Engineer: The target is the Streptomyces sporulation protein SsgA: MTVGGSTSVEGWPQRPGDASAFIGAQTVLTEISGKLHLSRPVDTLLLSTRFNYRSDDPYAVETVFAHGDLSVSWTFARDLLTDGMQERAGDGDVRVWPSTSTSDGARIFIELSPPAGTALVSLPRSSVEEFLNQTTSIVPTGAEHTYLSPTLHELERQVNQLTTHPGSSE

The starting binder is: MLFDIDEEEYKKWLEKKAKKIQREFVEAIKGGLSSVEEYIKKAYKNYGSFSSKDIIEILEKAIKILKKLL

This is the structural model for those sequences.
């Protein structure tokens, strides 16, 4: 069941035999009104944040941040967002942590590290939690392996050939 | 900031990261990678500036290069 501004979950599985890669994929798409924090953290701009989760890409959340005519895309591990709801997470170009000390209540902070320097985004905690709950209703945490796309299965097969092929050590 | 991007600088930055991902994956395979899924989970955490499709394409290219060497 989907709650929030959007009422639909797309891509319900039709039948076991629908062989096209995306036919059975389910999607959660949510738009959240977020903040882009400027040099002074209290100075903010409205930042539209669109999360897109697909069951055939179960480890990832595609994200589009937008302000006016400008937009950028980032992809987050779902586990990074989930872990960041509890404590500071991330060691790469994305870091996520919670805070309850803001004047706007509980928020989730996302720090992005593009070449121009770090950018700080925050979203209402309840909105992120609702999105993550919707994603777990279609792919539970820990069940991601069973939803992987044919492309990833093919990669796995090819890597296995490389590691077990006689030529690898000859 | 987030939207203040010189397109040439950004392209060079992405190219450097794609090469880094390729090298990491090759080294993981050589070191006994337990699964591609394991690497993917790491890559999505570390390289949020790439889409899932971009990362998969980088890994496919790495595999093709390794096959030519073997």
């Amino acid at each position: 069941m989907t709650v929030g501004g959007s009422t639909s979950v797309e891509g319900w599985p039709q039948r076991p035999g629908d062989a096209s890669a995306f036919i059975g994929a389910q999607t959660v798409l949510t738009e959240i009104s977020g903040k882009l924090h400027l040099s002074r953290p209290v100075d903010t701009l409205l930042l539209s944040t669109r999360f897109n989760y697909r069951s055939d890409d179960p480890y990832a959340v595609e994200t589009v941040f937008a302000h006016g005519d400008l937009s950028v895309s980032w992809t987050f591990a779902r586990d990074l967002l989930t872990d960041g709801m509890q404590e500071r997470a991330g060691d790469g170009d994305v870091r996520v942590w919670p805070s309850t000390s803001t004047s706007d209540g509980a928020r989730i902070f996302i720090e992005l590290s593009p070449p121009a320097g770090t950018a700080l985004v925050s979203l209402p905690r309840s909105s992120v939690e609702e999105f993550l709950n919707q994603t777990t209703s279609i792919v539970p945490t820990g069940a991601e392996h069973t939803y992987l796309s044919p492309t990833l299965h093919e990669l796995e097969r090819q890597v296995n050939q490389l590691t077990t092929h006689p030529g690898s050590s000859e | 900031m987030l939207f203040d991007i010189d397109e040439e600088e950004y392209k060079k930055w992405l190219e450097k990261k794609a090469k880094k991902i390729q090298r990491e994956f090759v080294e993981a395979i050589k070191g006994g990678l337990s699964s591609v899924e394991e690497y993917i989970k790491k890559a999505y955490k570390n390289y949020g500036s790439f889409s899932s499709k971009d990362i998969i394409e980088i890994l496919e290219k790495a595999i093709k290069i390794l096959k030519k060497l073997l």

Analyst: All structures and binding effects here are computed predictions, not measurements.

Engineer: Do the binder substitutions K17A, N46H and K67E tend to improve or spoil binding?

Analyst: They are predicted to spoil it. H46, in helix 2, adds contacts with target D91 and G92, but A17, in helix 1, loses the salt bridge to target D93. That loss may matter, though no substitution is isolated.

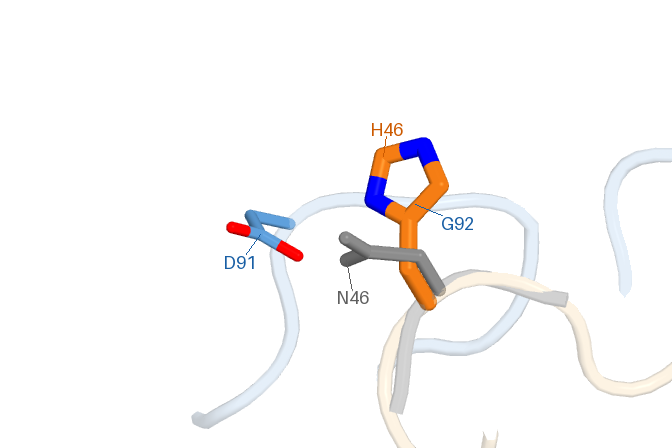
N46H beside target D91 and G92, with old side chains gray, new ones orange and target residues blue. The close-ups each come from a single predicted structure, whose polar contacts are dashed; the text counts only contacts that most of the models share.

Engineer: Would L59I bind better or worse than the parent, our best design so far?

Analyst: Far worse, by prediction. Neither side chain at this helix 3 position steadily touches the target, so direct contacts don't explain it. Beta-branched isoleucine may disturb the binder's own packing.

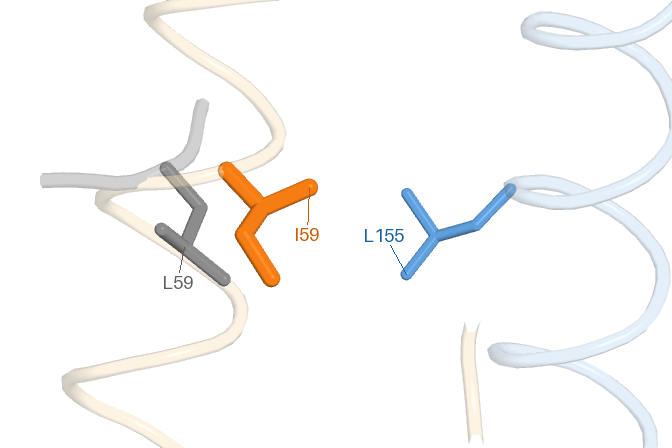
L59I near target L155.

Engineer: Does the I40L, N46K, I56L design lose affinity?

Analyst: Yes, predicted affinity falls. In helix 2, L40 loses a marginal contact with target L152, while K46 keeps the backbone bond to target D93. In helix 3, residue 56 shifts from target L155 to L148 and T151. No single cause stands out.

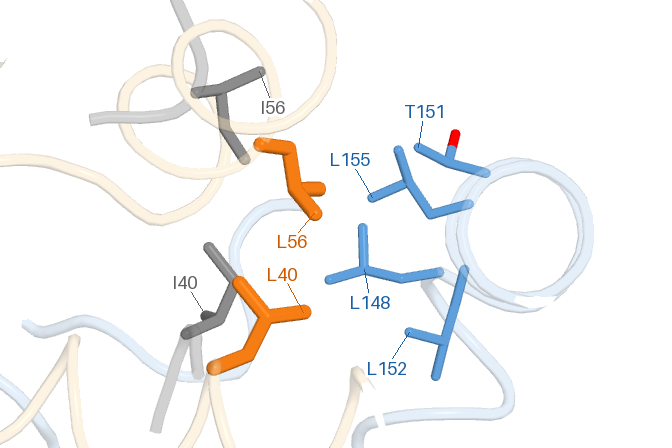
I56L and I40L with target L148, T151, L152 and L155.

Engineer: Do Y44F, F50M and E60D help or hurt?

Analyst: They hurt predicted binding. F44, in helix 2, still rests against target Y59, A60 and A77, but lacks the hydroxyl that bonded to target D57. Loop residue 50 loses its backbone bond to target T75. Either could contribute.

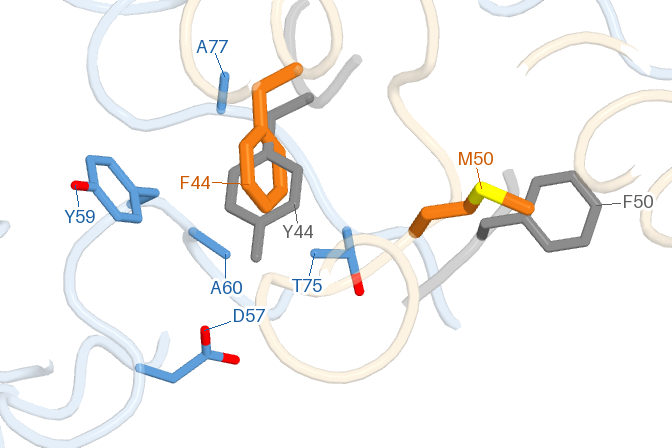
Y44F and F50M with target D57, Y59, A60, T75 and A77.

Engineer: Is a design with G48A, S49N and I56L better or worse?

Analyst: Better; predicted binding improves, and it becomes the parent. In the loop after helix 2, A48 adds a methyl against target W74 and D93. N49 gives up serine's bonds to D93 but bonds to the backbone of target T75, as G48 did. L56 meets target L152. The loop may fit the target's strand more snugly, though credit can't be divided.

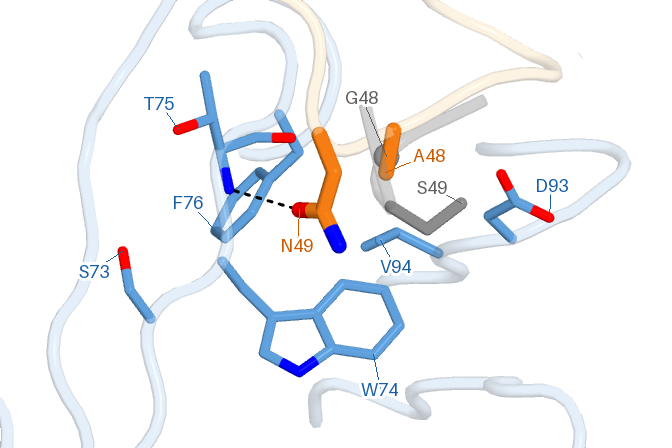
G48A and S49N with target W74, T75 and D93.

Engineer: Do L2I, S34K and K41R cost affinity?

Analyst: No, predicted affinity is preserved. Near the N-terminus, I2 stays in the target's hydrophobic patch, exchanging L47 for L112. R41, in helix 2, adds salt bridges to target D79 and E144, without a net benefit. The parent stays.

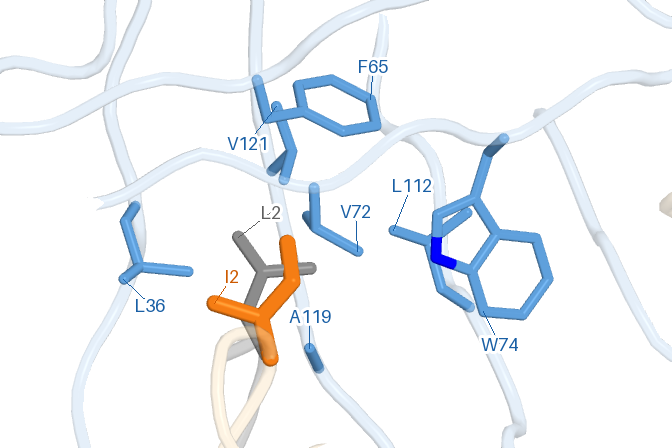
L2I among target L36, F65, V72, L112 and A119.

Engineer: Does S34K alone improve or spoil binding?

Analyst: Neither, in the predictions. Serine and lysine at this loop position both just graze target E156, so the added charge finds no steady partner.

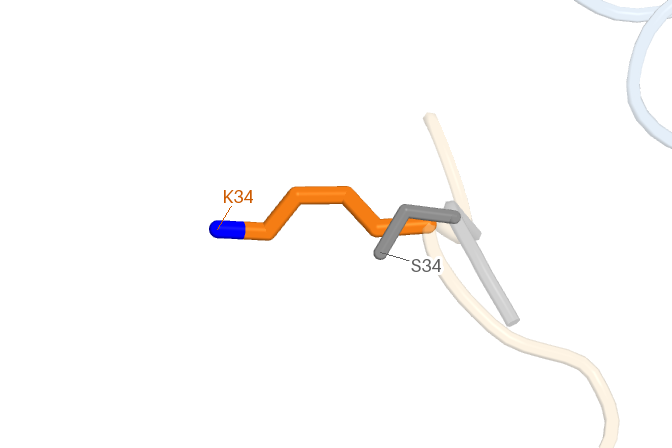
S34K, with no target residue close enough to draw.

Engineer: I'm deciding whether to order Y44I. Better or worse?

Analyst: Better, as modelled, and it is the new parent. The previous parent's tyrosine already lacked its bond to target D57. Isoleucine keeps contact with target Y59 and A77 but releases A60, while binder K45 reaches target L80 and binder S52 reaches target L148. A smaller hydrophobic group may let the helices seat more closely.

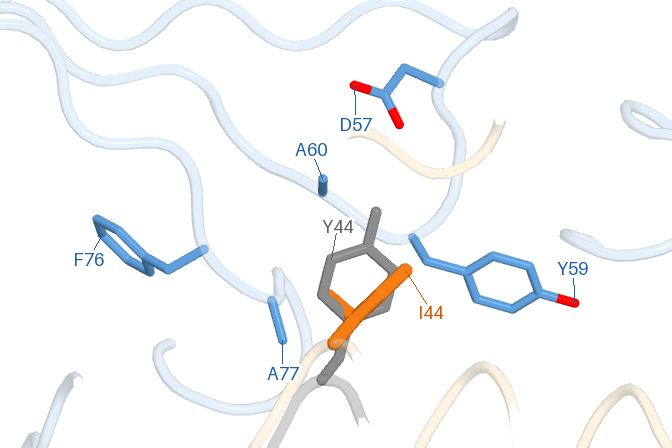
Y44I with target D57, Y59, A60 and A77.

Engineer: Does A48V lose affinity?

Analyst: Yes, the predicted loss is large. Valine adds contact with target V94, but the backbone bonds from binder residues 46 and 48 to target D93 disappear. The branched side chain probably crowds this loop.

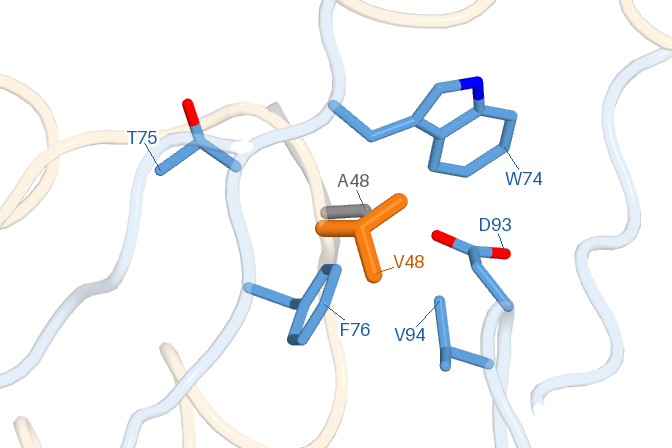
A48V with target W74, D93 and V94.

Engineer: Does I5M tend to improve or spoil things?

Analyst: It seems to do neither to predicted binding. This N-terminal loop residue leaves target V72 for P114 and P115, apparently an even trade of nonpolar surfaces.

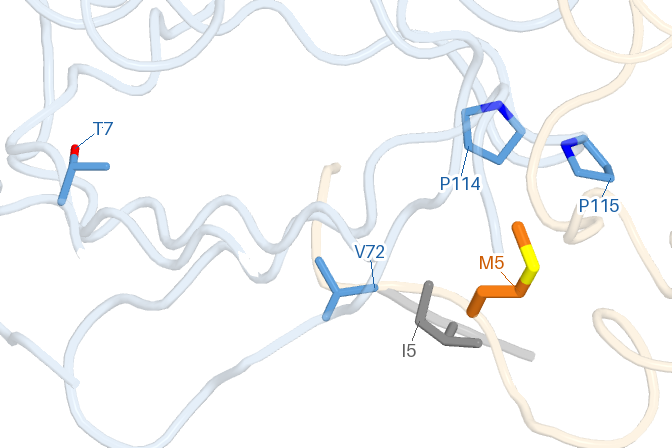
I5M with target V72, P114 and P115.

Engineer: How do K17N, I29V and S51T compare with the parent?

Analyst: About the same, by prediction. V29, in helix 1, still touches target V159, and loop residue T51 settles against target D57. N17 loses the salt bridge to target D93, so that bridge may be dispensable, unless the other substitutions compensate.

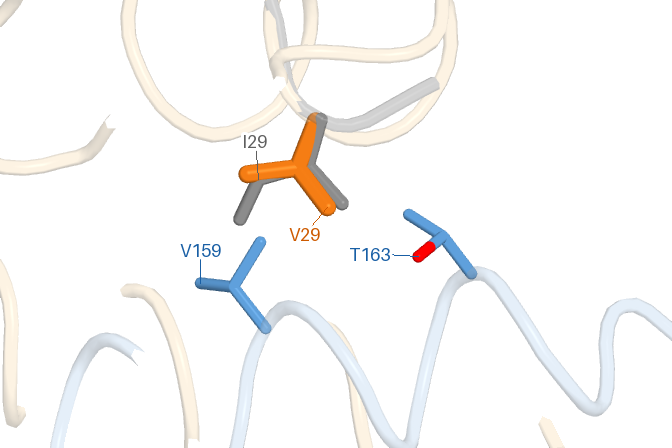
I29V with target V159 and T163.

Engineer: Is affinity lost with S34T, A48G and S52N?

Analyst: Yes, predicted affinity drops sharply. G48 gives up the packing against target W74 and D93. N52, early in helix 3, keeps serine's bonds to target D57 and Y59 while pressing more bulk against Y59. T34 stays peripheral. The missing methyl or crowding at 52 could be responsible.

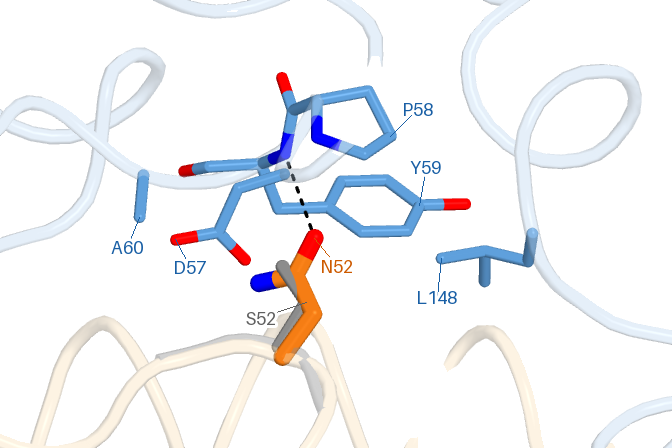
S52N with target D57, Y59 and L148.

Engineer: Do S35H, A48V and S51H help or hurt?

Analyst: They hurt predicted binding greatly. H51 gains a hydrogen bond to target D57, but binder V36 and E37, just after the new H35, lose their backbone bonds to target E156. V48 again reaches target V94 and, given its effect alone, is a likely contributor, although its bond to D93 survives here.

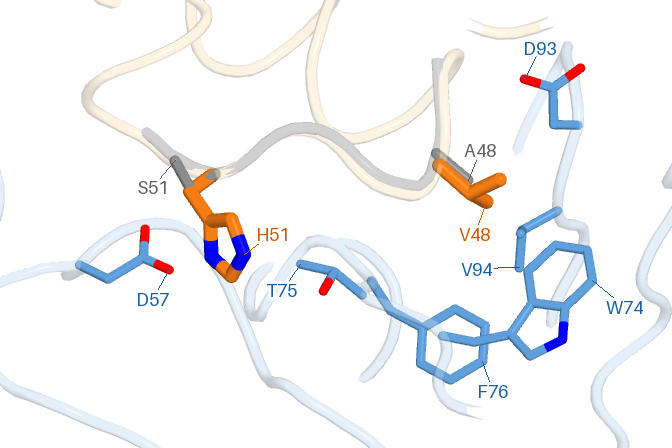
A48V and S51H with target D57, W74, T75, D93 and V94.

Engineer: Would E37Y, Y47N and A48S bind better or worse?

Analyst: Worse; predicted binding drops. Glutamate 37, in helix 2, hydrogen-bonded to target Y59 and lay against target H145, whereas tyrosine only brushes them. S48 adds a hydrogen bond to target D93, but binder N46 loses its backbone bond there. These losses may outweigh removing a negative charge near target E144.

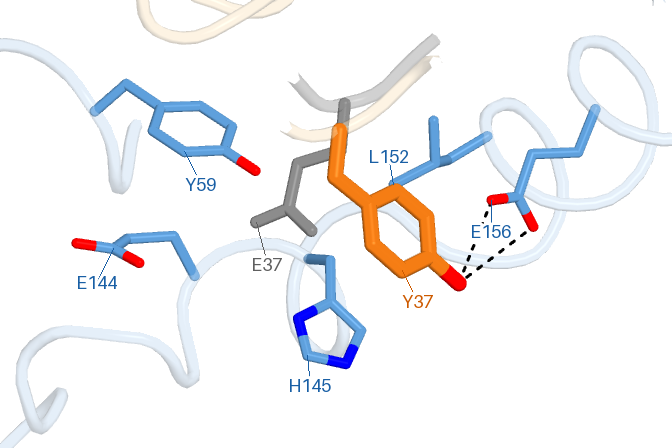
E37Y with target Y59, E144, H145, L152 and E156.

Engineer: Does E7T lose affinity?

Analyst: No, computed affinity holds. Neither side chain at this helix 1 position makes lasting contact with the target.

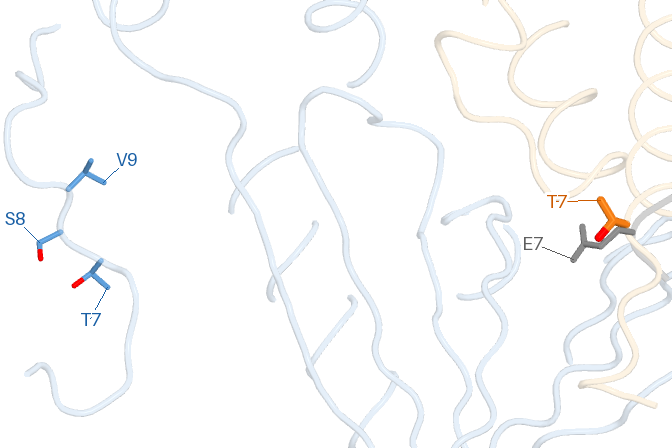
E7T near target T7, S8 and V9.

Engineer: Do Y10R, A48G and S51N improve or spoil binding?

Analyst: They are expected to spoil it. R10, in helix 1, only skims target S73, and N51 touches target D57. G48 again loses its packing on target W74, and binder N46 loses its backbone bond to target D93. That fits a preference for alanine, though glycine is never isolated.

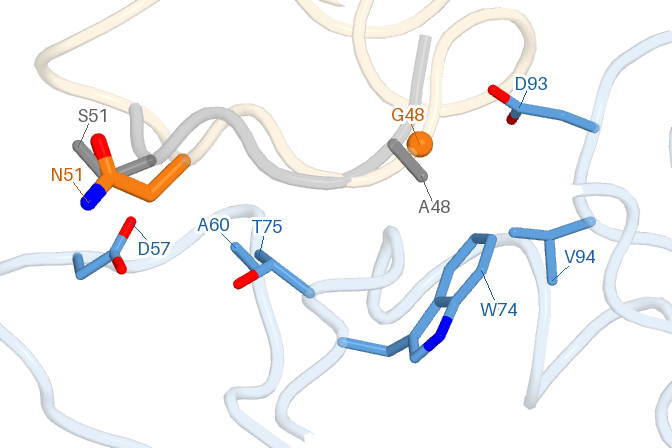
A48G and S51N with target D57, W74, T75 and D93.

Engineer: Which design is best overall?

Analyst: The one carrying Y44I, G48A, S49N and I56L. It is predicted to bind far better than the start, with a confidently modelled interface: MLFDIDEEEYKKWLEKKAKKIQREFVEAIKGGLSSVEEYIKKAIKNYANFSSKDILEILEKAIKILKKLL

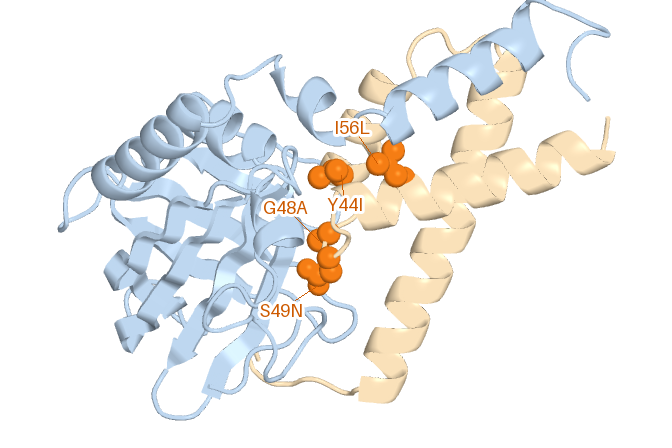
The final complex, with the target pale blue, the binder pale orange and side chains that differ from the start as orange spheres.

Engineer: What does this target want from a binder?

Analyst: The predictions favor a compact hydrophobic residue at binder position 44, against target Y59 and A77, and alanine at 48, against target W74 and D93. They favor keeping the surrounding backbone bonds, from binder N46 to target D93 and binder N49 to target T75.

Nonpolar binder residues cover two more surfaces: L2 and F3 meet the target's strands around F65 and V72, while I29, V36, L56 and I63 line its helix from L148 to V159. Binder W13 rests on target W74, P114 and P115. Most of these are never varied, so their requirements are less certain.

The predictions also lean toward retaining binder E37 and a small polar residue at 52, though both change only alongside other substitutions. They most clearly disfavor valine at 48 and isoleucine at 59, and designs with glycine or serine at 48 also fall behind. The substitutions tried alone at binder positions 5, 7 and 34 make little predicted difference.